User: What chemical problem does this site on a bacterial Crp/Fnr family transcriptional regulator pose?

Model: A binder must cover a largely helical, hydrophobic surface while accommodating the charged and polar groups around it. Nothing here is measured: structures and binding effects are all computed.

User: The target is: MFQIATYENYPDGTVIFTEGSHGDWIYVVDEGSVEIFRTVNGKEIVVALMKEGEIFGEVAYITKGERTASARTVGDTVVGIIDRNFFDQEYNQLSDNFRMVLKTMASRLRAATDSLVKYQAGGDS

The starting design, a three-helix minibinder, is: MSEEEELAELLLEVIEILRDFMQDFLELKFEYREEKEENGEDEEELEEEMEELLEEAMDRVAEKYPGFPEIVEDFEELIEEILSS

The two are predicted to dock like this:
């Protein structure tokens, strides 16, 4: 399905990327699980769990911005790193409208995540 | 269940719907590329399937989140732009 450049094996609890960093590689879970989380005031708030076959890391690629959340393995996990040239070629073949849809949905995902995090962290006041 | 817990659950479901849409949209594009190479299918069929995914996401949001009218209106506007192009 996705063309994979390489596979990486990670032990349980490995942070693959951290919110605020400047990476835009896209991953697929080949075996195991990856949790997506935010950290606010020392609290970790899980916002998604990625299972086998699911991709993650695409938001930074789509928005051309920073990682919006951190990714950490749950259990021993194998991820595939999607071939960048392959993904670039297919993404750039999308119409302007569909790229705008993806950018809009990524922005809304970030906004919903920001609201969830503010809500759960704000309960500490 | 408190109002705070209800809002957090609602936001988690919105996050899930948006992630599901983005996941399915990208997978459809990459699966369809392989099918096009083998079967000669055209881009109009791909665009129709992508529009159906967007409509499905809009229906899920509208069904579960009557308190998010801005999101519902934005989905409807995006679908209209796609269908008119």
């Amino acid at each position: 399905m996705f063309q994979i450049a390489t596979y990486e094996n990670y032990p349980d609890g490995t942070v693959i990327f951290t919110e605020g960093s400047h990476g835009d590689w896209i991953y697929v879970v080949d075996e195991g699980s990856v949790e997506i989380f935010r950290t606010v005031n020392g609290k970790e708030i899980v916002v998604a769990l990625m299972k086998e076959g699911e991709i993650f890391g695409e938001v930074a690629y789509i928005t051309k911005g920073e990682r919006t959340a951190s990714a950490r393995t749950v259990g021993d996990t194998v991820v595939g790193i999607i071939d960048r040239n392959f993904f670039d070629q297919e993404y750039n073949q999308l119409s302007d409208n569909f790229r705008m849809v993806l950018k809009t949905m990524a922005s809304r995902l970030r906004a919903a995540t920001d609201s969830l995090v503010k809500y759960q962290a704000g309960g500490d006041s | 269940m408190s109002e705070e817990e209800e809002l957090a659950e609602l936001l988690l479901e919105v996050i899930e719907i948006l992630r599901d849409f983005m996941q399915d949209f990208l997978e459809l594009k990459f699966e369809y590329r392989e099918e096009k190479e083998e079967n000669g299918e055209d881009e109009e069929e791909l665009e129709e399937e992508m529009e159906e995914l967007l409509e499905e996401a809009m229906d899920r949001v509208a069904e579960k989140y009557p308190g998010f009218p801005e999101i519902v209106e934005d989905f409807e506007e995006l679908i209209e732009e796609i269908l008119s192009s």

Substituted residues are the binder's, and the residues they touch are the target's. Glu4, on helix 1, grazes Tyr119. Does E4M impair binding?

Model: No; predicted binding is intact. Methionine also just brushes the ring, probably too lightly to matter. The starting design remains the incumbent, the best so far.

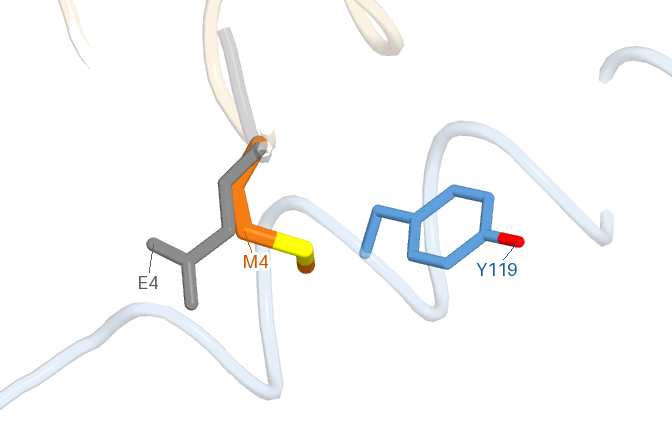
E4M beside Tyr119, with the old side chain gray, the new one orange and target residues blue. Each close-up shows one of several predicted models, with close polar atoms joined by dashes; the description keeps to bonds found in a majority of the models.

User: On helix 1, Phe25 rests against Leu94, Phe98 and Leu102, and Glu31 against Met1. What would you expect from F25L+E31D?

Model: Expect roughly unchanged binding, so neither is kept. Leucine trades Leu94 for Val101, apparently an adequate hydrophobic fit, while the shorter aspartate hardly reaches Met1.

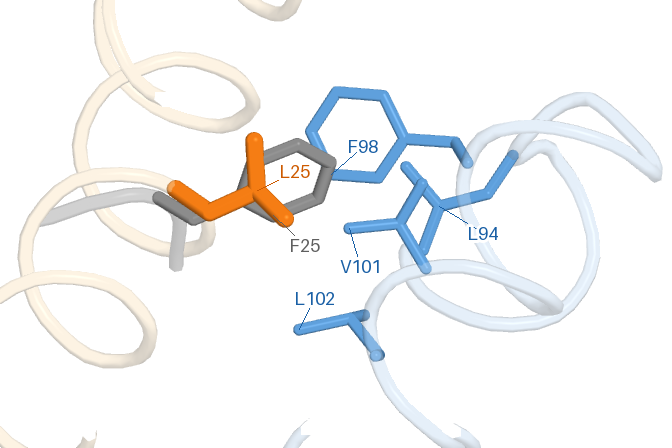
F25L with Leu94, Phe98, Val101 and Leu102.

User: Leu7 touches Tyr119, and Asp74, on helix 3, forms a salt bridge with Arg108. Is L7K+D74S a stronger binder than the incumbent?

Model: Yes, it is predicted stronger and becomes the incumbent. Lysine still lies against Tyr119, and serine against Arg108. The salt bridge seems dispensable, though neither substitution can be credited alone.

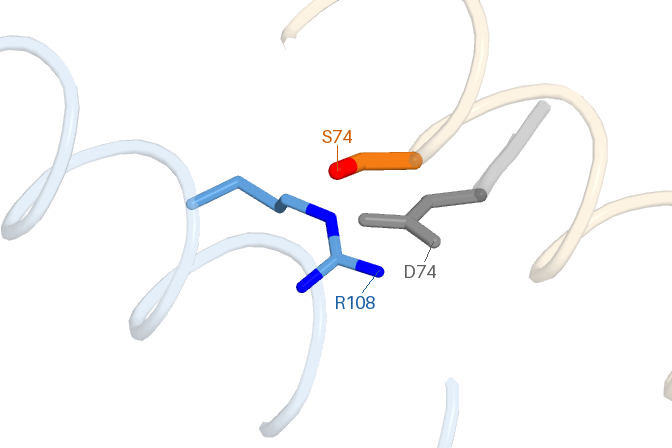
D74S near Arg108, with the old binder laid onto the new pose.

User: Phe25 now contacts Phe98 and Leu102, and Ser74 contacts Arg108. Assess whether F25I+S74D damages binding.

Model: It does; modelled binding suffers. Isoleucine keeps both partners, and aspartate restores the salt bridge. A beta-branched side chain may fit poorly here, or burying the carboxylate may cost more than it returns.

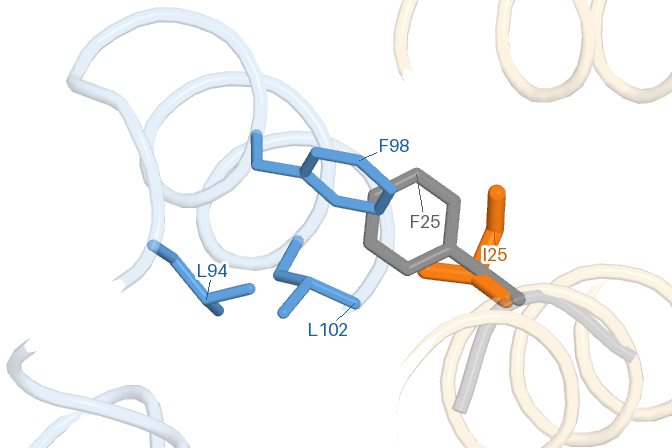
F25I with Leu94, Phe98 and Leu102.

User: Ile15 nestles among Leu109, Ala112, Thr113 and Leu116, while the binder's Met50, on helix 2, touches Phe98. Does I15V+M50L impair binding?

Model: Yes, predicted binding is impaired. Leucine keeps Phe98, but valine loses Thr113 and Leu116, and the binder's Arg19 loses its salt bridge to Glu58. Looser packing along helix 1 may contribute.

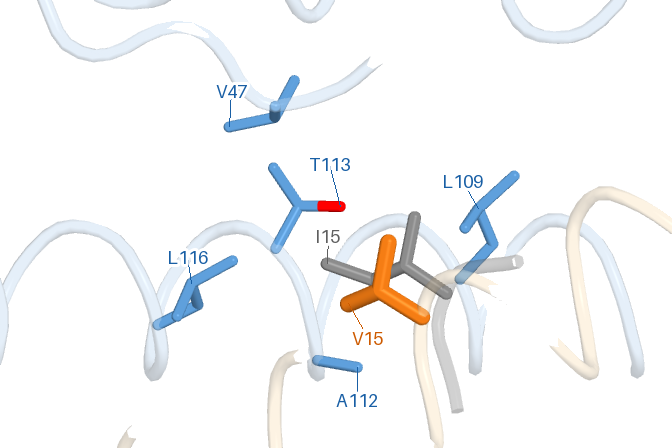
I15V with Leu109, Ala112, Thr113 and Leu116.

User: What would you expect from M50Q alone, replacing that methionine beside Phe98?

Model: Expect stronger binding, probably; this is the new incumbent. Glutamine keeps Phe98, reaches Leu94 and hydrogen-bonds to the backbone and side chain of Ser95. Its amide likely suits this loop, offering polar partners that methionine cannot.

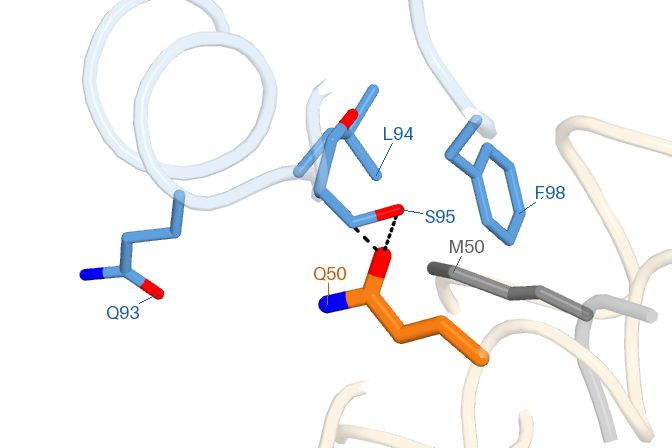
M50Q with Gln93, Leu94, Ser95 and Phe98, the old binder laid onto the new pose.

User: Lys29 pairs with Glu90 and lies against Leu94 and Phe98; Asp42, in a loop, has no lasting contact. Is K29N+D42S stronger than the incumbent?

Model: No, it is predicted equivalent and is set aside. Asparagine retains only Leu94, and serine stays clear of the target. This salt bridge also appears to contribute little.

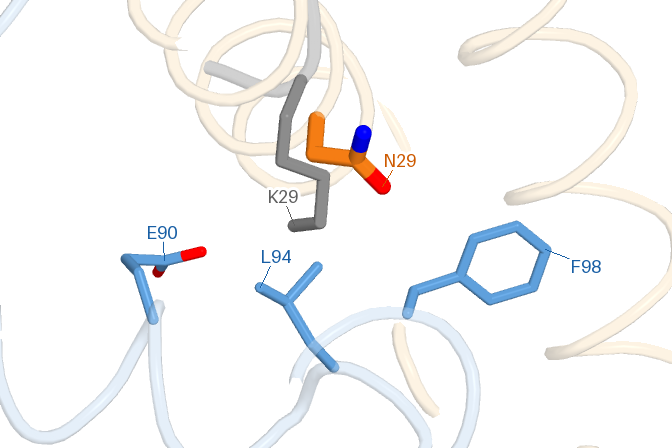
K29N with Glu90, Leu94 and Phe98.

User: Glu4 now rests on Tyr119. Assess whether E4L damages binding.

Model: It does; predicted binding falls sharply. Leucine still touches Tyr119, and the contacts do not explain so large a loss. Since methionine was tolerated earlier, simply losing the charge is an unlikely cause.

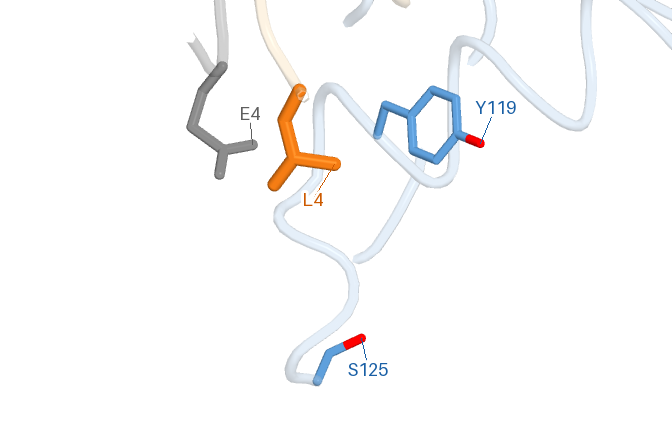
E4L with Tyr119 and Ser125.

User: Besides Glu4 on Tyr119, helix 1 places Phe30 against Phe2, Phe86, Phe87 and Glu90. Does E4K+F30M impair binding?

Model: No; modelled binding holds level, and the incumbent stays. Lysine adds Gly123 and a hydrogen bond to the Gln120 backbone, while methionine loses Phe87. The effects may cancel, or both may be small.

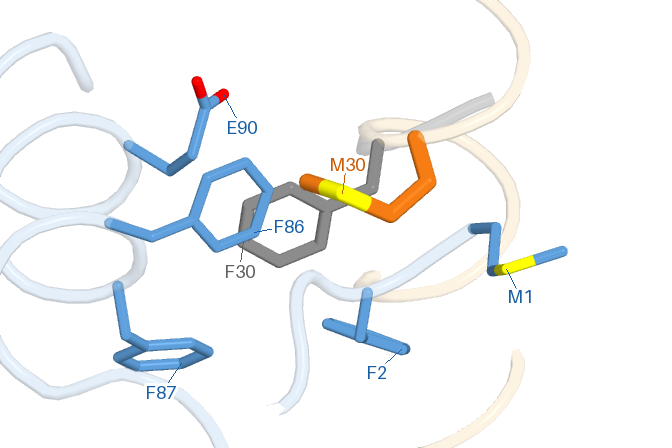
F30M with Phe2, Phe86, Phe87 and Glu90.

User: Phe21, midway along helix 1, covers Val101 and Met105. What would you expect from F21M?

Model: Expect weaker binding, likely. Methionine retains Met105 but loses Val101, suggesting that a broad, rigid ring fills this hydrophobic patch better than a flexible chain.

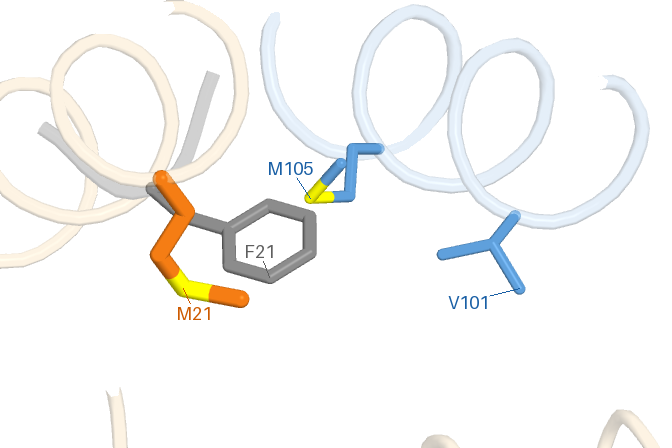
F21M with Val101 and Met105.

User: Leu18 touches Met105, Arg108 and Leu109, and Lys29 still meets Glu90, Leu94 and Phe98. Is L18Y+K29F stronger than the incumbent?

Model: Yes, it is predicted stronger and takes over. Tyrosine keeps leucine's partners, while phenylalanine gives up the salt bridge and lies against Gln93 and Leu94. Either ring may bury more surface, but their contributions cannot be separated.

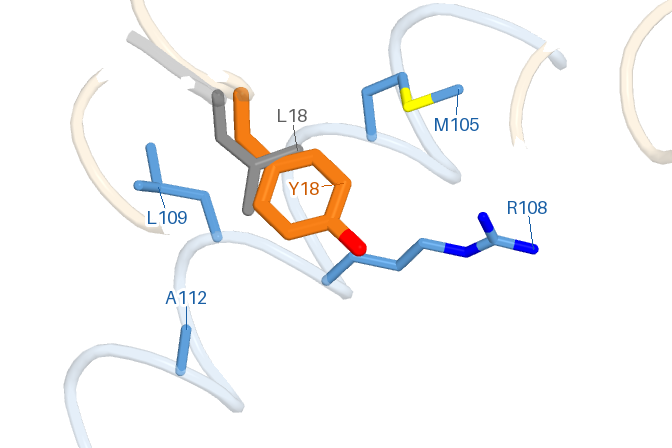
L18Y with Met105, Arg108, Leu109 and Ala112.

User: Arg19 touches the target's Met50, on a strand; Glu55, on helix 2, has no regular partner. Assess whether R19K+E55A damages binding.

Model: It doesn't; predicted binding is stable, and neither is adopted. Lysine keeps that contact, adds Leu109 and pairs with Glu58, so either long cation seems workable. Alanine remains out of contact.

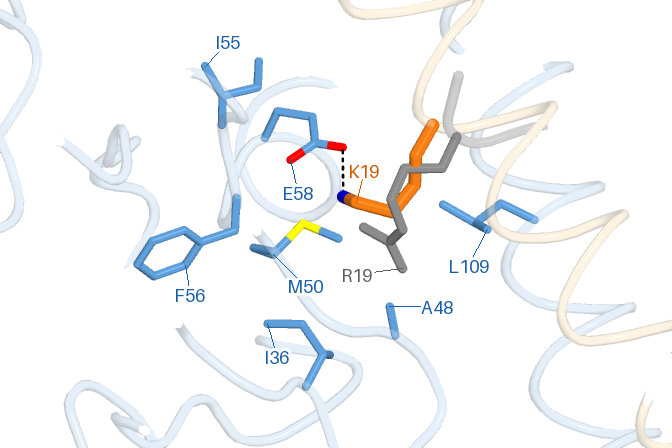
R19K with the target's Met50, Glu58 and Leu109.

User: Phe25 now touches Leu94, Phe98 and Leu102, and Glu51, on helix 2, touches Phe98. Does F25L+E51L impair binding?

Model: No, it improves predicted binding and becomes the incumbent. Leu25 keeps Phe98 and Leu102, while Leu51 makes no lasting contact. Removing a carboxylate beside Phe98 might help, but F25L's earlier neutral result involved another background and partner, so credit is uncertain.

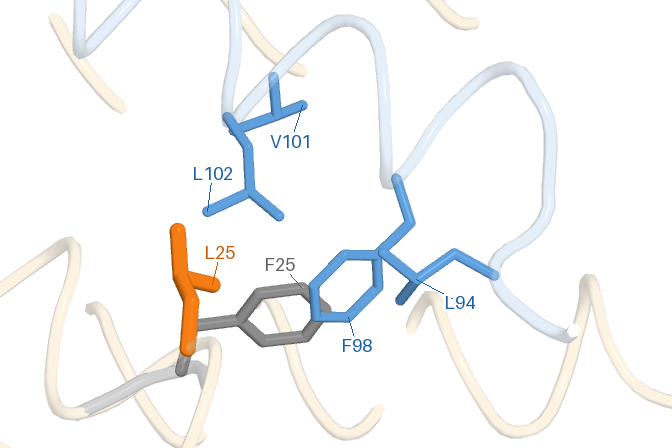
F25L with Leu94, Phe98, Val101 and Leu102.

User: Leu11 contacts Ala112, Ser115, Leu116 and Tyr119, while Ile15 still spans Leu109, Ala112, Thr113 and Leu116. What would you expect from L11Y+I15T?

Model: Expect roughly unchanged binding, leaving the incumbent in place. Tyrosine keeps leucine's partners, and threonine loses Leu116. The larger ring may compensate, or position 15 may tolerate some shortening.

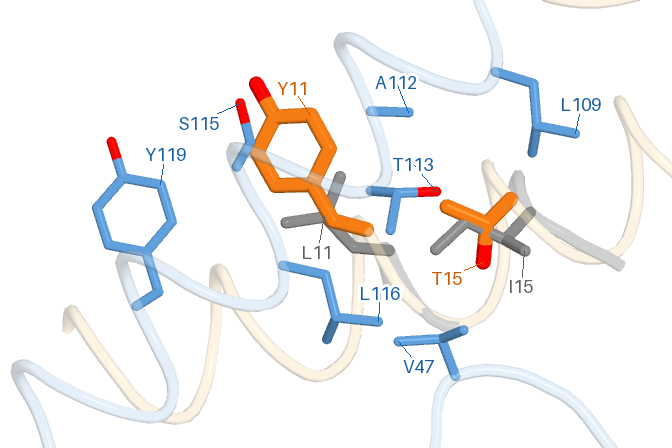
L11Y+I15T with Leu109, Ala112, Thr113, Ser115, Leu116 and Tyr119.

User: Arg19 now pairs with Glu58 and touches the target's Met50 and Leu109; Leu53, on helix 2, meets Phe98. Is R19K+L53A stronger than the incumbent?

Model: No, it is predicted weaker, although both residues keep those partners. Because R19K was tolerated before, suspicion falls on alanine, which offers Phe98 less hydrophobic surface.

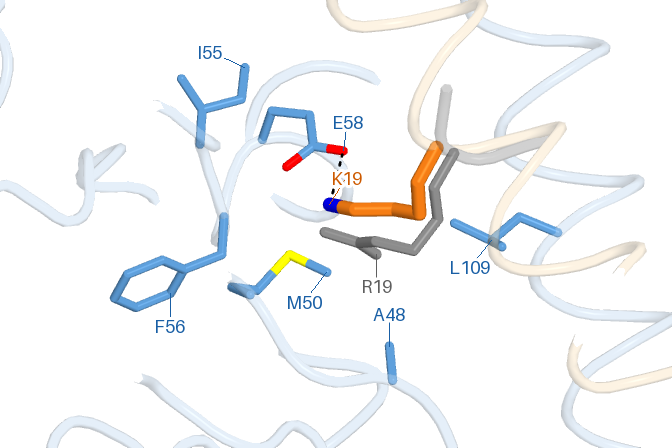
R19K with the target's Met50, Glu58 and Leu109.

User: Leu51 has no regular partner, while Leu78, on helix 3, touches Val101, Thr104, Met105 and Arg108. Assess whether L51K+L78A damages binding.

Model: It does; computed binding suffers. Lysine stays out of contact, and alanine only skims Met105 and Arg108. The resulting gap is a plausible cause, though lysine may contribute.

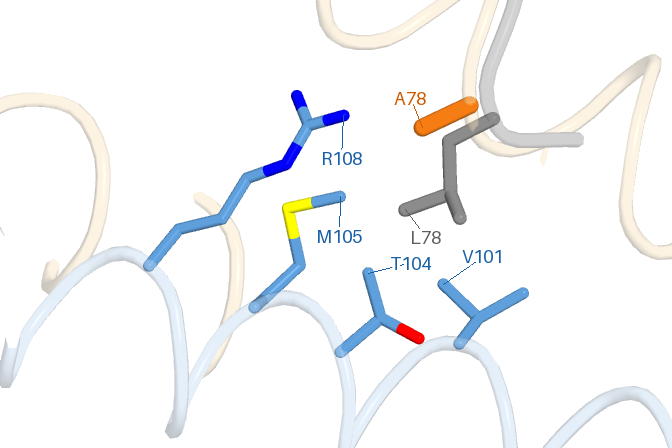
L78A with Val101, Thr104, Met105 and Arg108.

User: Ala8 touches Gln120, and Leu25 touches Phe98 and Leu102. Does A8I+L25F impair binding?

Model: Yes, predicted binding is impaired. Isoleucine adds Leu116 and phenylalanine regains Leu94, but the binder's Gln23 and Gln50 lose hydrogen bonds to the Gly53 backbone and Ser95, respectively. Extra bulk may shift the fit.

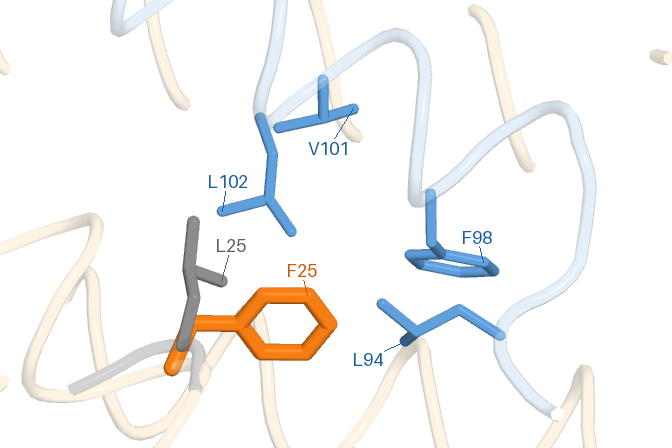
L25F with Leu94, Phe98, Val101 and Leu102.

User: Which design is best overall?

Model: The one carrying L7K+L18Y+F25L+K29F+M50Q+E51L+D74S, with a confidently modelled interface and much better predicted binding than the start: MSEEEEKAELLLEVIEIYRDFMQDLLELFFEYREEKEENGEDEEELEEEQLELLEEAMDRVAEKYPGFPEIVESFEELIEEILSS

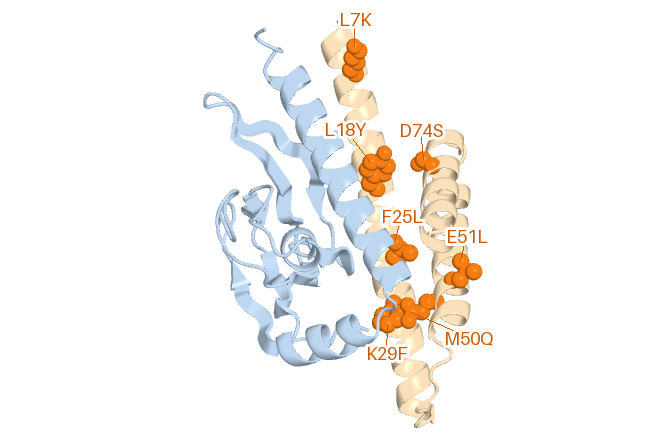
The final complex, with the target pale blue, the binder pale orange and side chains that differ from the start as orange spheres.

User: What does this target want from a binder?

Model: The predictions favor a hydrophobic face on helix 1. Leu11, Ile15, Tyr18, Phe21 and Leu25 follow the target helix from Tyr119 back to Phe98, while Phe29 meets the target's Leu94 and Phe30 its aromatic cluster. Binder residues Leu53 and Leu78 support this from the other helices.

At the edges, they favor glutamine at binder position 50, facing the target's Ser95 loop, and accept arginine or lysine at 19, facing Glu58. Salt bridges from binder positions 29 and 74 appear unnecessary.

They argue against leucine at binder position 4 and methionine at 21. Valine at 15, isoleucine at 8 or 25, and alanine at 53 or 78 are also suspect, though each appears only alongside another substitution.